A lone tyrosine stands among the charged and aliphatic side chains of a largely helical site on bacterial ribosome hibernation promoting factor, the target of this nanobody. All structures and binding changes described here are computed predictions, not experimental observations.

Target: MKVELTSRHYEVPDRVKKYVNDEVSKLEKIHSKIVNCKVILDKSKEGEMAEINLHVSQKDFVISETSDDIIKSIDLAVAKMERQLKRFKGKRYSNARAINSRENL

Starting nanobody: ELQLVESGGGLVQAGGSLTVSCAASGRNFGFYVLGWSRQAPGKERELVAVIDKDDKTKYADTVKGRFTISRDNAKNTLYLQMNSLKPEDTAMYYCAARGPFRSSFEYWGQGTQVTVSG

Folding the sequences together gives this model.
Amino acid sequence: MKVELTSRHYEVPDRVKKYVNDEVSKLEKIHSKIVNCKVILDKSKEGEMAEINLHVSQKDFVISETSDDIIKSIDLAVAKMERQLKRFKGKRYSNARAINSRENL
Amino acid sequence: ELQLVESGGGLVQAGGSLTVSCAASGRNFGFYVLGWSRQAPGKERELVAVIDKDDKTKYADTVKGRFTISRDNAKNTLYLQMNSLKPEDTAMYYCAARGPFRSSFEYWGQGTQVTVSG
Repeated sequence: MKVELTSRHYEVPDRVKKYVNDEVSKLEKIHSKIVNCKVILDKSKEGEMAEINLHVSQKDFVISETSDDIIKSIDLAVAKMERQLKRFKGKRYSNARAINSRENL
Repeated sequence: ELQLVESGGGLVQAGGSLTVSCAASGRNFGFYVLGWSRQAPGKERELVAVIDKDDKTKYADTVKGRFTISRDNAKNTLYLQMNSLKPEDTAMYYCAARGPFRSSFEYWGQGTQVTVSG
């Protein structure tokens, strides 16, 4: 999967670029036929926005999240995109990701 | 892809000290919530220490006052200093990471064994 990052109205720090790449790479573990992933980051009066455009075979998925924190917007967008991809596969993903009851402090 | 590799485990006598380390791939894990979990044979994995992007820490009651979590973002390395070790601290110790607004840890290392004798 190729990840294309575009920014509007600010220069994205290298730490954020690396974070985006790390978090969107998890989408390939859900679906192996992802053609490309375009990420748009924007900071405006309305907030800090992260948009993920995902091209999968013959379908596009678009999730856009805005919040007061660009990292929060990225986390929310990736989480929603994961849910969209799981539904697209026609599989129900339960909370089997819970490794144990003590992961929360 | 974030990859985590633990090291520094070994055999230590009760009352002793040990530091385990976790190297992360890449140069930028400063946005992650990082943690140490442990699993003894036949038991559930237990989260023992967590550190967030602002270096705020939390500890399980069973290790509070004895263990210290810390990190060096320039080296992409997480540490767990373990003092006053007890036989019940014997476990496989795992490094873990999650996004600051994610609900569960999603990046895990392979673990490093800590064995406390005596």

Numbering runs sequentially along each chain, not by an antibody scheme. Residues belong to the binder unless marked as the target's.

## Step 1: position 30

What does G30E do in CDR1?

Prediction: The variant is expected to be a stronger binder, and the edit is kept. Glycine only grazes target R15, whereas glutamate lies against it and forms a salt bridge. That pairing probably outweighs the loss of framework contacts with target I99.

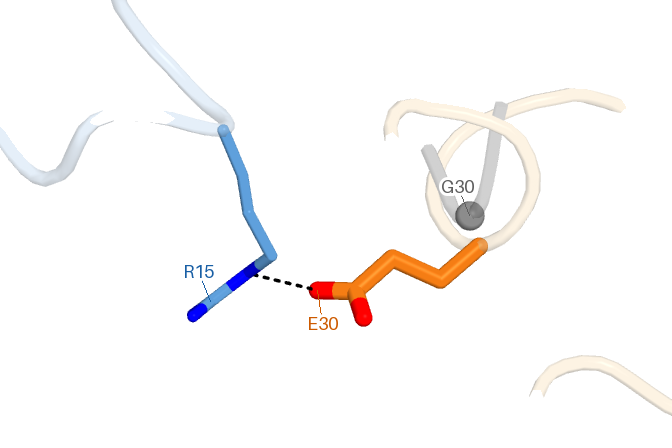
G30E beside target R15, with the old side chain gray, the new one orange and the target's residues blue. Throughout, dashed lines are the polar contacts of just the one model drawn; the text follows the consensus of the predictions, so the two can differ.

## Step 2: two acids

What follows from N28E in CDR1 with Y107D in CDR3?

Prediction: A stronger binder is expected, so both carry forward. Position 28 shifts its faint contact from target R15 to target D22. D107 gives up tyrosine's hydrogen bonds and sits near the like-charged target E23, but gains a possibly compensating salt bridge to target K26.

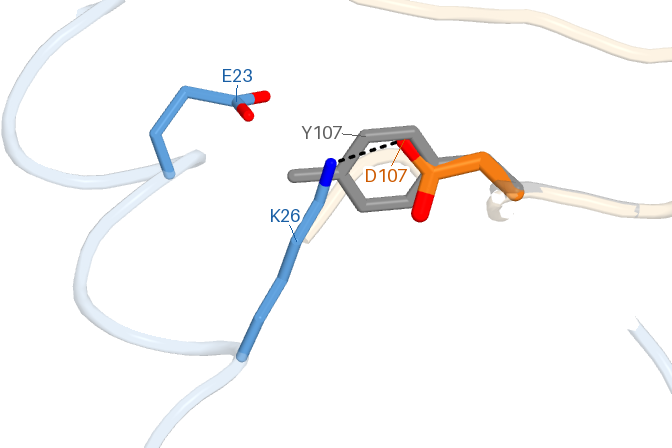
Y107D near target E23 and K26, with the old binder overlaid on the new pose.

## Step 3: two amides and a tyrosine

How do Y32N, E106N and D107Y fare together?

Prediction: This combination is expected to bind more strongly and becomes the best design so far. N32 loses most of tyrosine's contacts. N106 removes a negative charge near target E82 and hydrogen-bonds through its backbone to target K26, while Y107 regains its hydrogen bond to target E23. Less repulsion from these target acids may explain the gain.

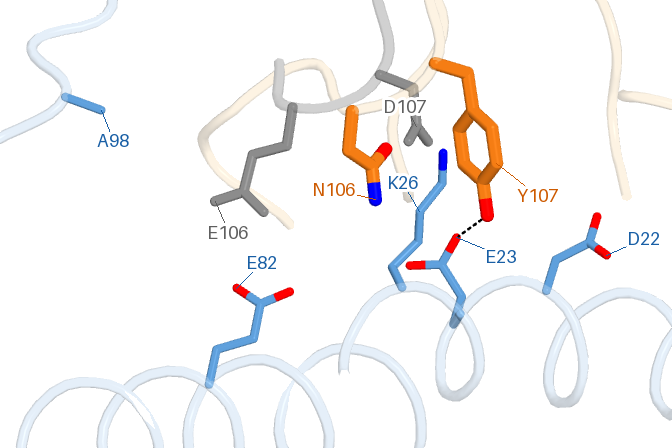
D107Y and E106N near target E23, K26 and E82.

## Step 4: positions 27, 32 and 104

What about R27Y, N32Y and S104N?

Prediction: A weaker binder is expected, and the edits are dropped. R27 lies along target K18, Y19 and D22, forming a salt bridge with the last; tyrosine only skims that patch. This loss seems to outweigh Y32's hydrogen bonds to target D22 and E23. Position 104 stays peripheral.

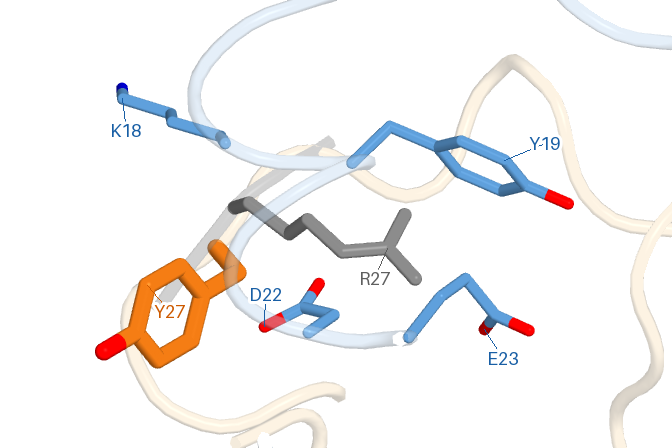
R27Y beside target K18, Y19, D22 and E23.

## Step 5: an aspartate and two arginines

What happens with G26D, F105R and Y107R?

Prediction: Expected binding is far weaker, so none is kept. No reliable binding arrangement emerges. Beforehand, G26 has no stable partner, F105 touches target E103, and Y107 rests against target E23 and K26. Arginine at 107 might be repelled by that lysine.

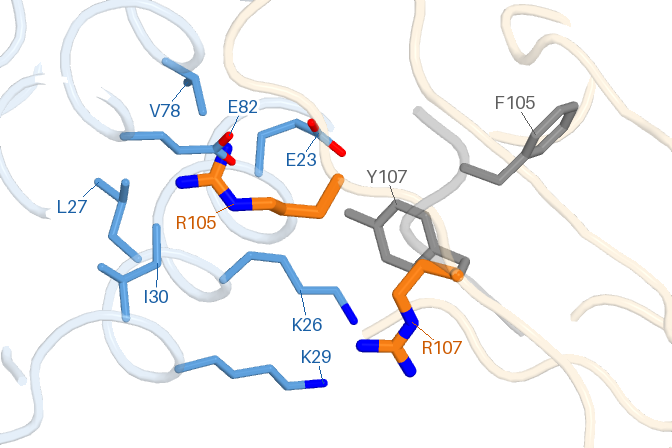
Y107R and F105R overlaid on the earlier design's pose, near target E23, K26 and E82.

## Step 6: position 99

How does G99H alone affect CDR3?

Prediction: The result is expected to be a much weaker binder and is set aside. Glycine sits just within reach of target Y19 and D75, and the histidine variant cannot be placed with confidence. The loop may need glycine's small size or backbone freedom.

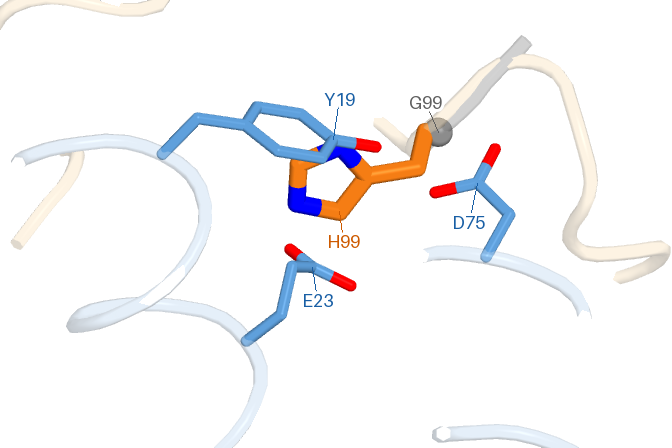
G99H overlaid on the earlier design's pose, near target Y19, E23 and D75.

## Step 7: positions 27 and 100

Where do R27D and P100L lead?

Prediction: Much weaker binding is expected, and both are discarded. The complex is too uncertain to interpret. Aspartate would put like charges where R27 pairs with target D22, and leucine may unsettle a loop whose proline rests on target I71.

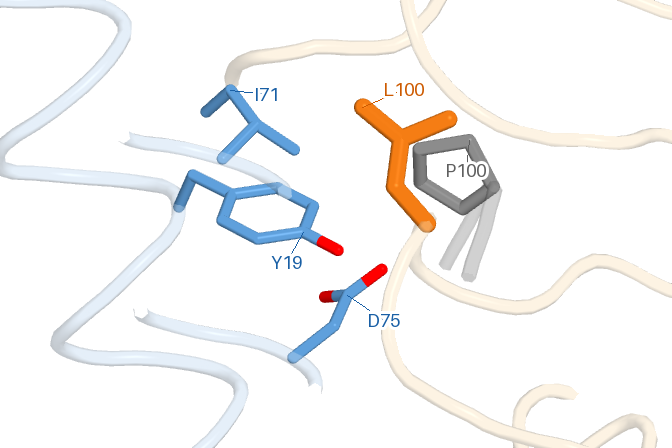
P100L overlaid on the earlier design's pose, near target Y19, I71 and D75.

## Step 8: three larger side chains

What comes of E28W, G99K and S104Y?

Prediction: This variant is expected to be a far weaker binder and is not kept. W28 trades a salt bridge with target R15 for broad contact along the helix, K99 pairs with target E23 and D75 but approaches target K26, and Y104 meets target N100. The binder shifts, and R27 leaves target K18 and Y19. The new contacts apparently cannot repay that disruption.

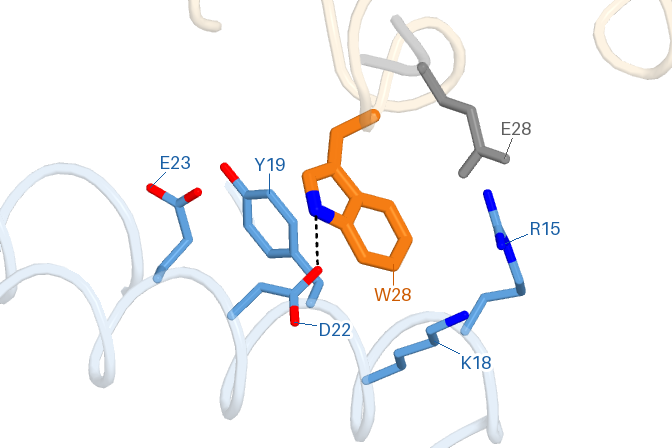
E28W near target R15, K18, Y19 and D22, with the old binder overlaid on the new pose.

## Step 9: position 31

What is the effect of F31G?

Prediction: Expected binding is about the same, and F31 stays. Its ring touches target R15, V16, Y19 and I71. Glycine loses all of this, and E30's salt bridge goes too. The contacts do not explain why this costs so little.

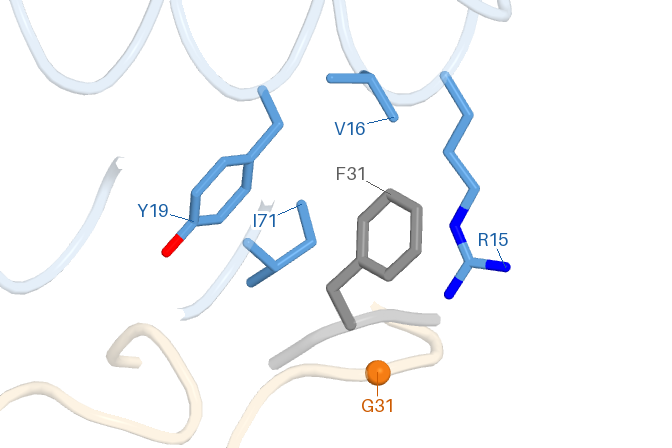
F31G beside target R15, V16, Y19 and I71.

## Step 10: two phenylalanines

How does the design respond to F31L and F101W?

Prediction: It is expected to be a stronger binder, making this the best design so far. L31 retains phenylalanine's partners except target V16. W101 keeps the contacts with target I71, K72 and D75 and also reaches target D69. The broader ring may cover this patch better, though neither edit is tested alone.

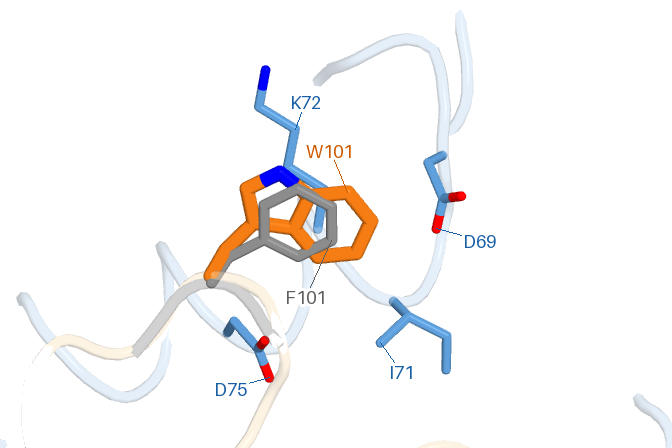
F101W beside target D69, I71, K72 and D75.

## Step 11: positions 99 and 101

What if G99L accompanies W101F?

Prediction: A far weaker binder is expected, so neither is adopted. No dependable complex is modelled. Phenylalanine at 101 is compatible with earlier designs, which points suspicion at leucine crowding the space near target Y19 and D75.

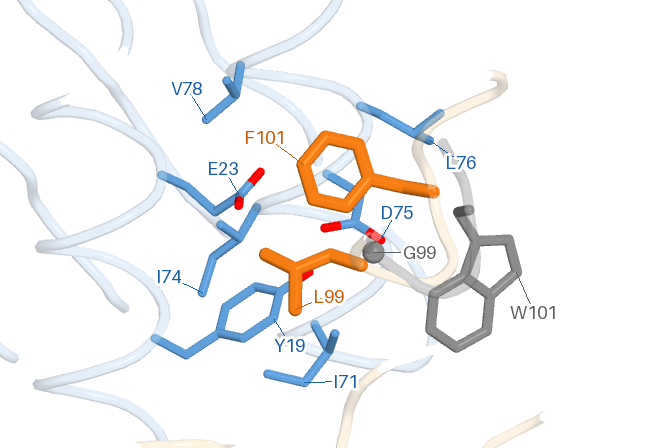
W101F and G99L overlaid on the earlier design's pose, near target Y19, I71 and D75.

## Step 12: positions 27, 100 and 102

What do R27M, P100K and R102H bring?

Prediction: Binding is expected to weaken greatly, and all are dropped. The variant's placement is uncertain. The edits remove the proline against target I71 and the arginines that pair with target D22, E23 and E82, plausibly leaving those acids without partners.

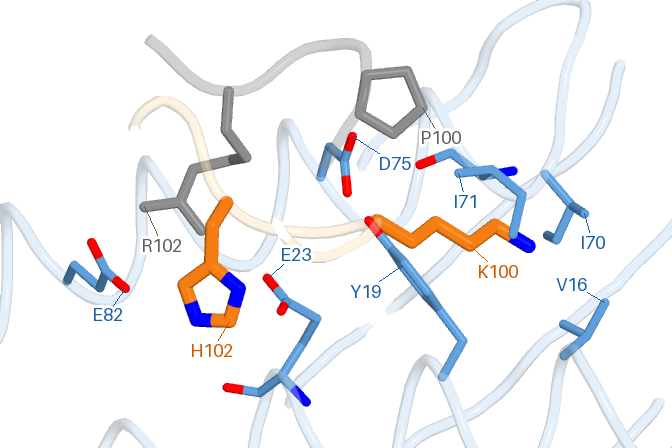
R102H and P100K overlaid on the earlier design's pose, near target E23, I71, D75 and E82.

## Step 13: position 106

How does N106H compare?

Prediction: An equally strong binder is expected, more or less, and N106 remains. Both residues hydrogen-bond to target E23 and, through the backbone, to target K26. Either polar, largely uncharged side chain seems to serve.

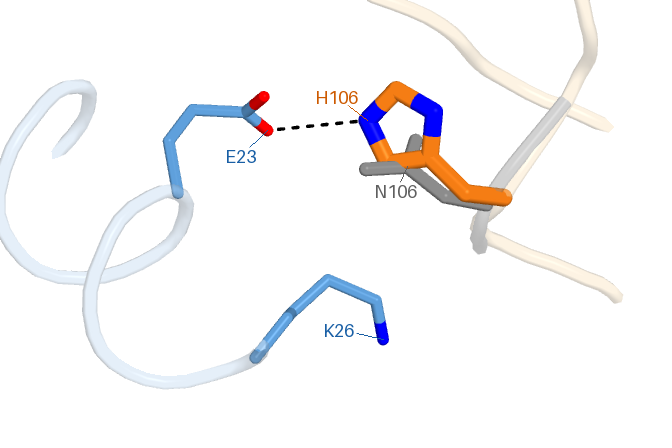
N106H beside target E23 and K26.

## Step 14: positions 31 and 107

What results from L31Q with Y107F?

Prediction: The pair is expected to give a much weaker binder and is rejected. Q31 loses leucine's hold on target R15, Y19 and I71. F107 stays against the helix but lacks the hydroxyl that bonds to target E23, and E1 loses its salt bridge to target K26. Earlier steps tolerate lost contacts at both edited positions, so the size of the drop is not fully explained.

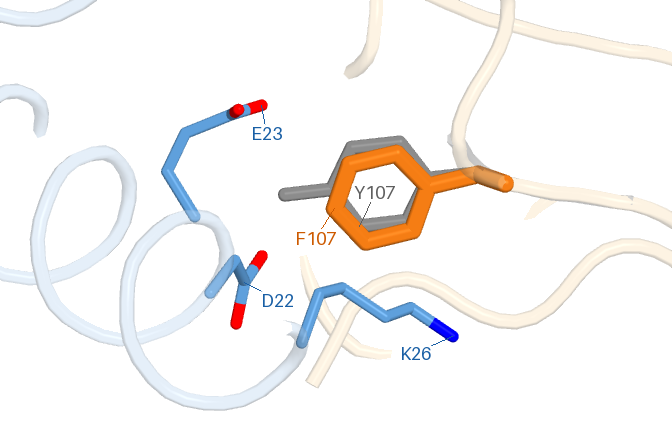
Y107F near target D22, E23 and K26, with the old binder overlaid on the new pose.

## Step 15: positions 99 and 107

What does G99K do alongside Y107F?

Prediction: Far weaker binding is expected, and the best design so far stands. The new contacts cannot be read reliably. Phenylalanine cannot make tyrosine's hydrogen bond to target E23, and lysine may distort the loop where glycine fits.

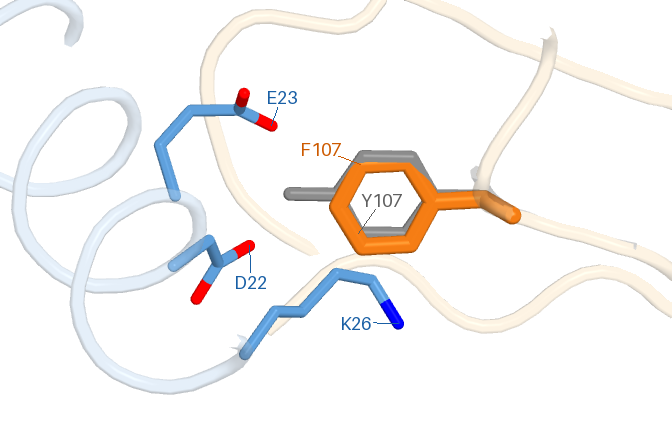
Y107F overlaid on the earlier design's pose, near target D22, E23 and K26.

## Step 16: positions 27, 102 and 107

How do R27Y, R102Q and Y107E play out?

Prediction: They are expected to make a much weaker binder and are left behind. Y27 and Q102 form hydrogen bonds, but the arginines' salt bridges to target D22, E23 and E82 disappear. E107 leaves target E23 and K26 to pair with target K29. A more negative binder probably suits this acidic stretch poorly.

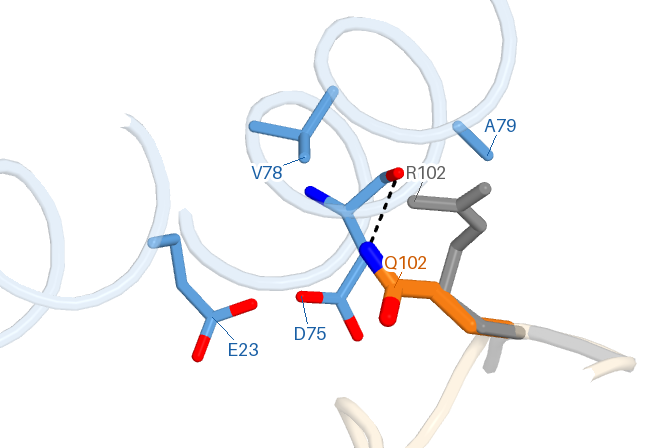
R102Q near target E23, D75 and A79, with the old binder overlaid on the new pose.

## Step 17: positions 31 and 101

What about L31V with W101R?

Prediction: Expected binding falls sharply, so neither carries forward. The variant finds no convincing position on the target. L31 and W101 both touch target I71, and a shorter valine and a charged arginine may cover that nonpolar side chain poorly. Target K72 could also repel the arginine.

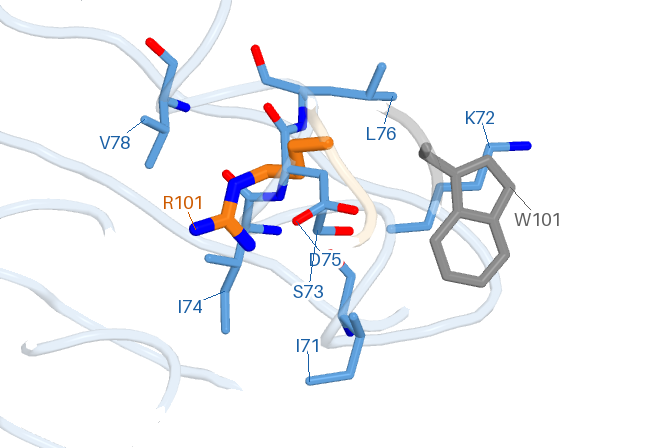
W101R overlaid on the earlier design's pose, near target I71, K72 and D75.

## Step 18: positions 101 and 106

What happens when W101F joins N106E?

Prediction: A far weaker binder is expected, and the edits are not retained. F101 keeps tryptophan's partners. E106 gains a salt bridge to target K26 but sits near target E23 and E82, while E1 and L2 lose their contacts. Repulsion between the acids is a plausible cause, though the smaller ring may contribute.

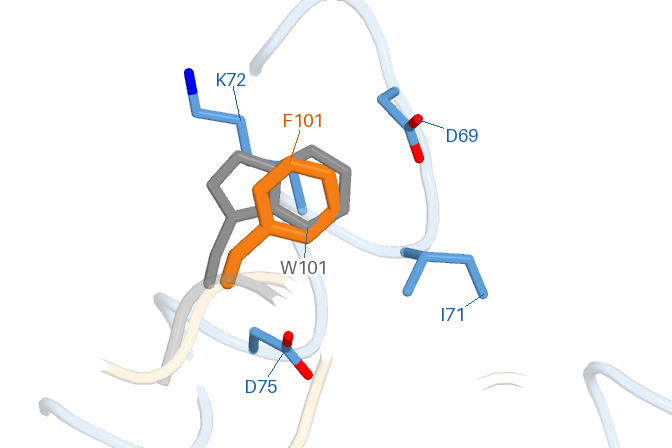
W101F beside target D69, I71, K72 and D75.

## The resulting design

The best design overall comes from step 10 and is expected to be a far stronger binder than the start. It carries N28E, G30E, F31L, Y32N, F101W and E106N.

Final nanobody: ELQLVESGGGLVQAGGSLTVSCAASGREFELNVLGWSRQAPGKERELVAVIDKDDKTKYADTVKGRFTISRDNAKNTLYLQMNSLKPEDTAMYYCAARGPWRSSFNYWGQGTQVTVSG

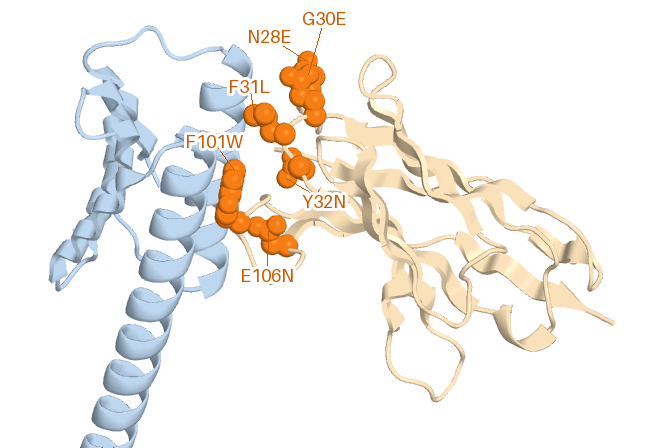
The whole final complex, with the target pale blue, the binder pale orange and side chains that differ from the start as orange spheres.

## What does this target want from a binder?

The predictions favor charges matched to their neighbors: glutamate at 30 for target R15, arginine at 27 for target D22, and arginine at 102 for target E23 and E82. Around target I71 they favor proline at 100 and an aromatic at 101, with tryptophan in the best design. Leucine suits position 31, although glycine is tolerated. Near target E23 and K26, the preferred combination is asparagine or histidine at 106 with tyrosine at 107.

They argue against enlarging G99, replacing either arginine, or returning an acid to 106. Most of these preferences rest on combined edits, so the clearest evidence is for glutamate over glycine at 30 and glycine over histidine at 99.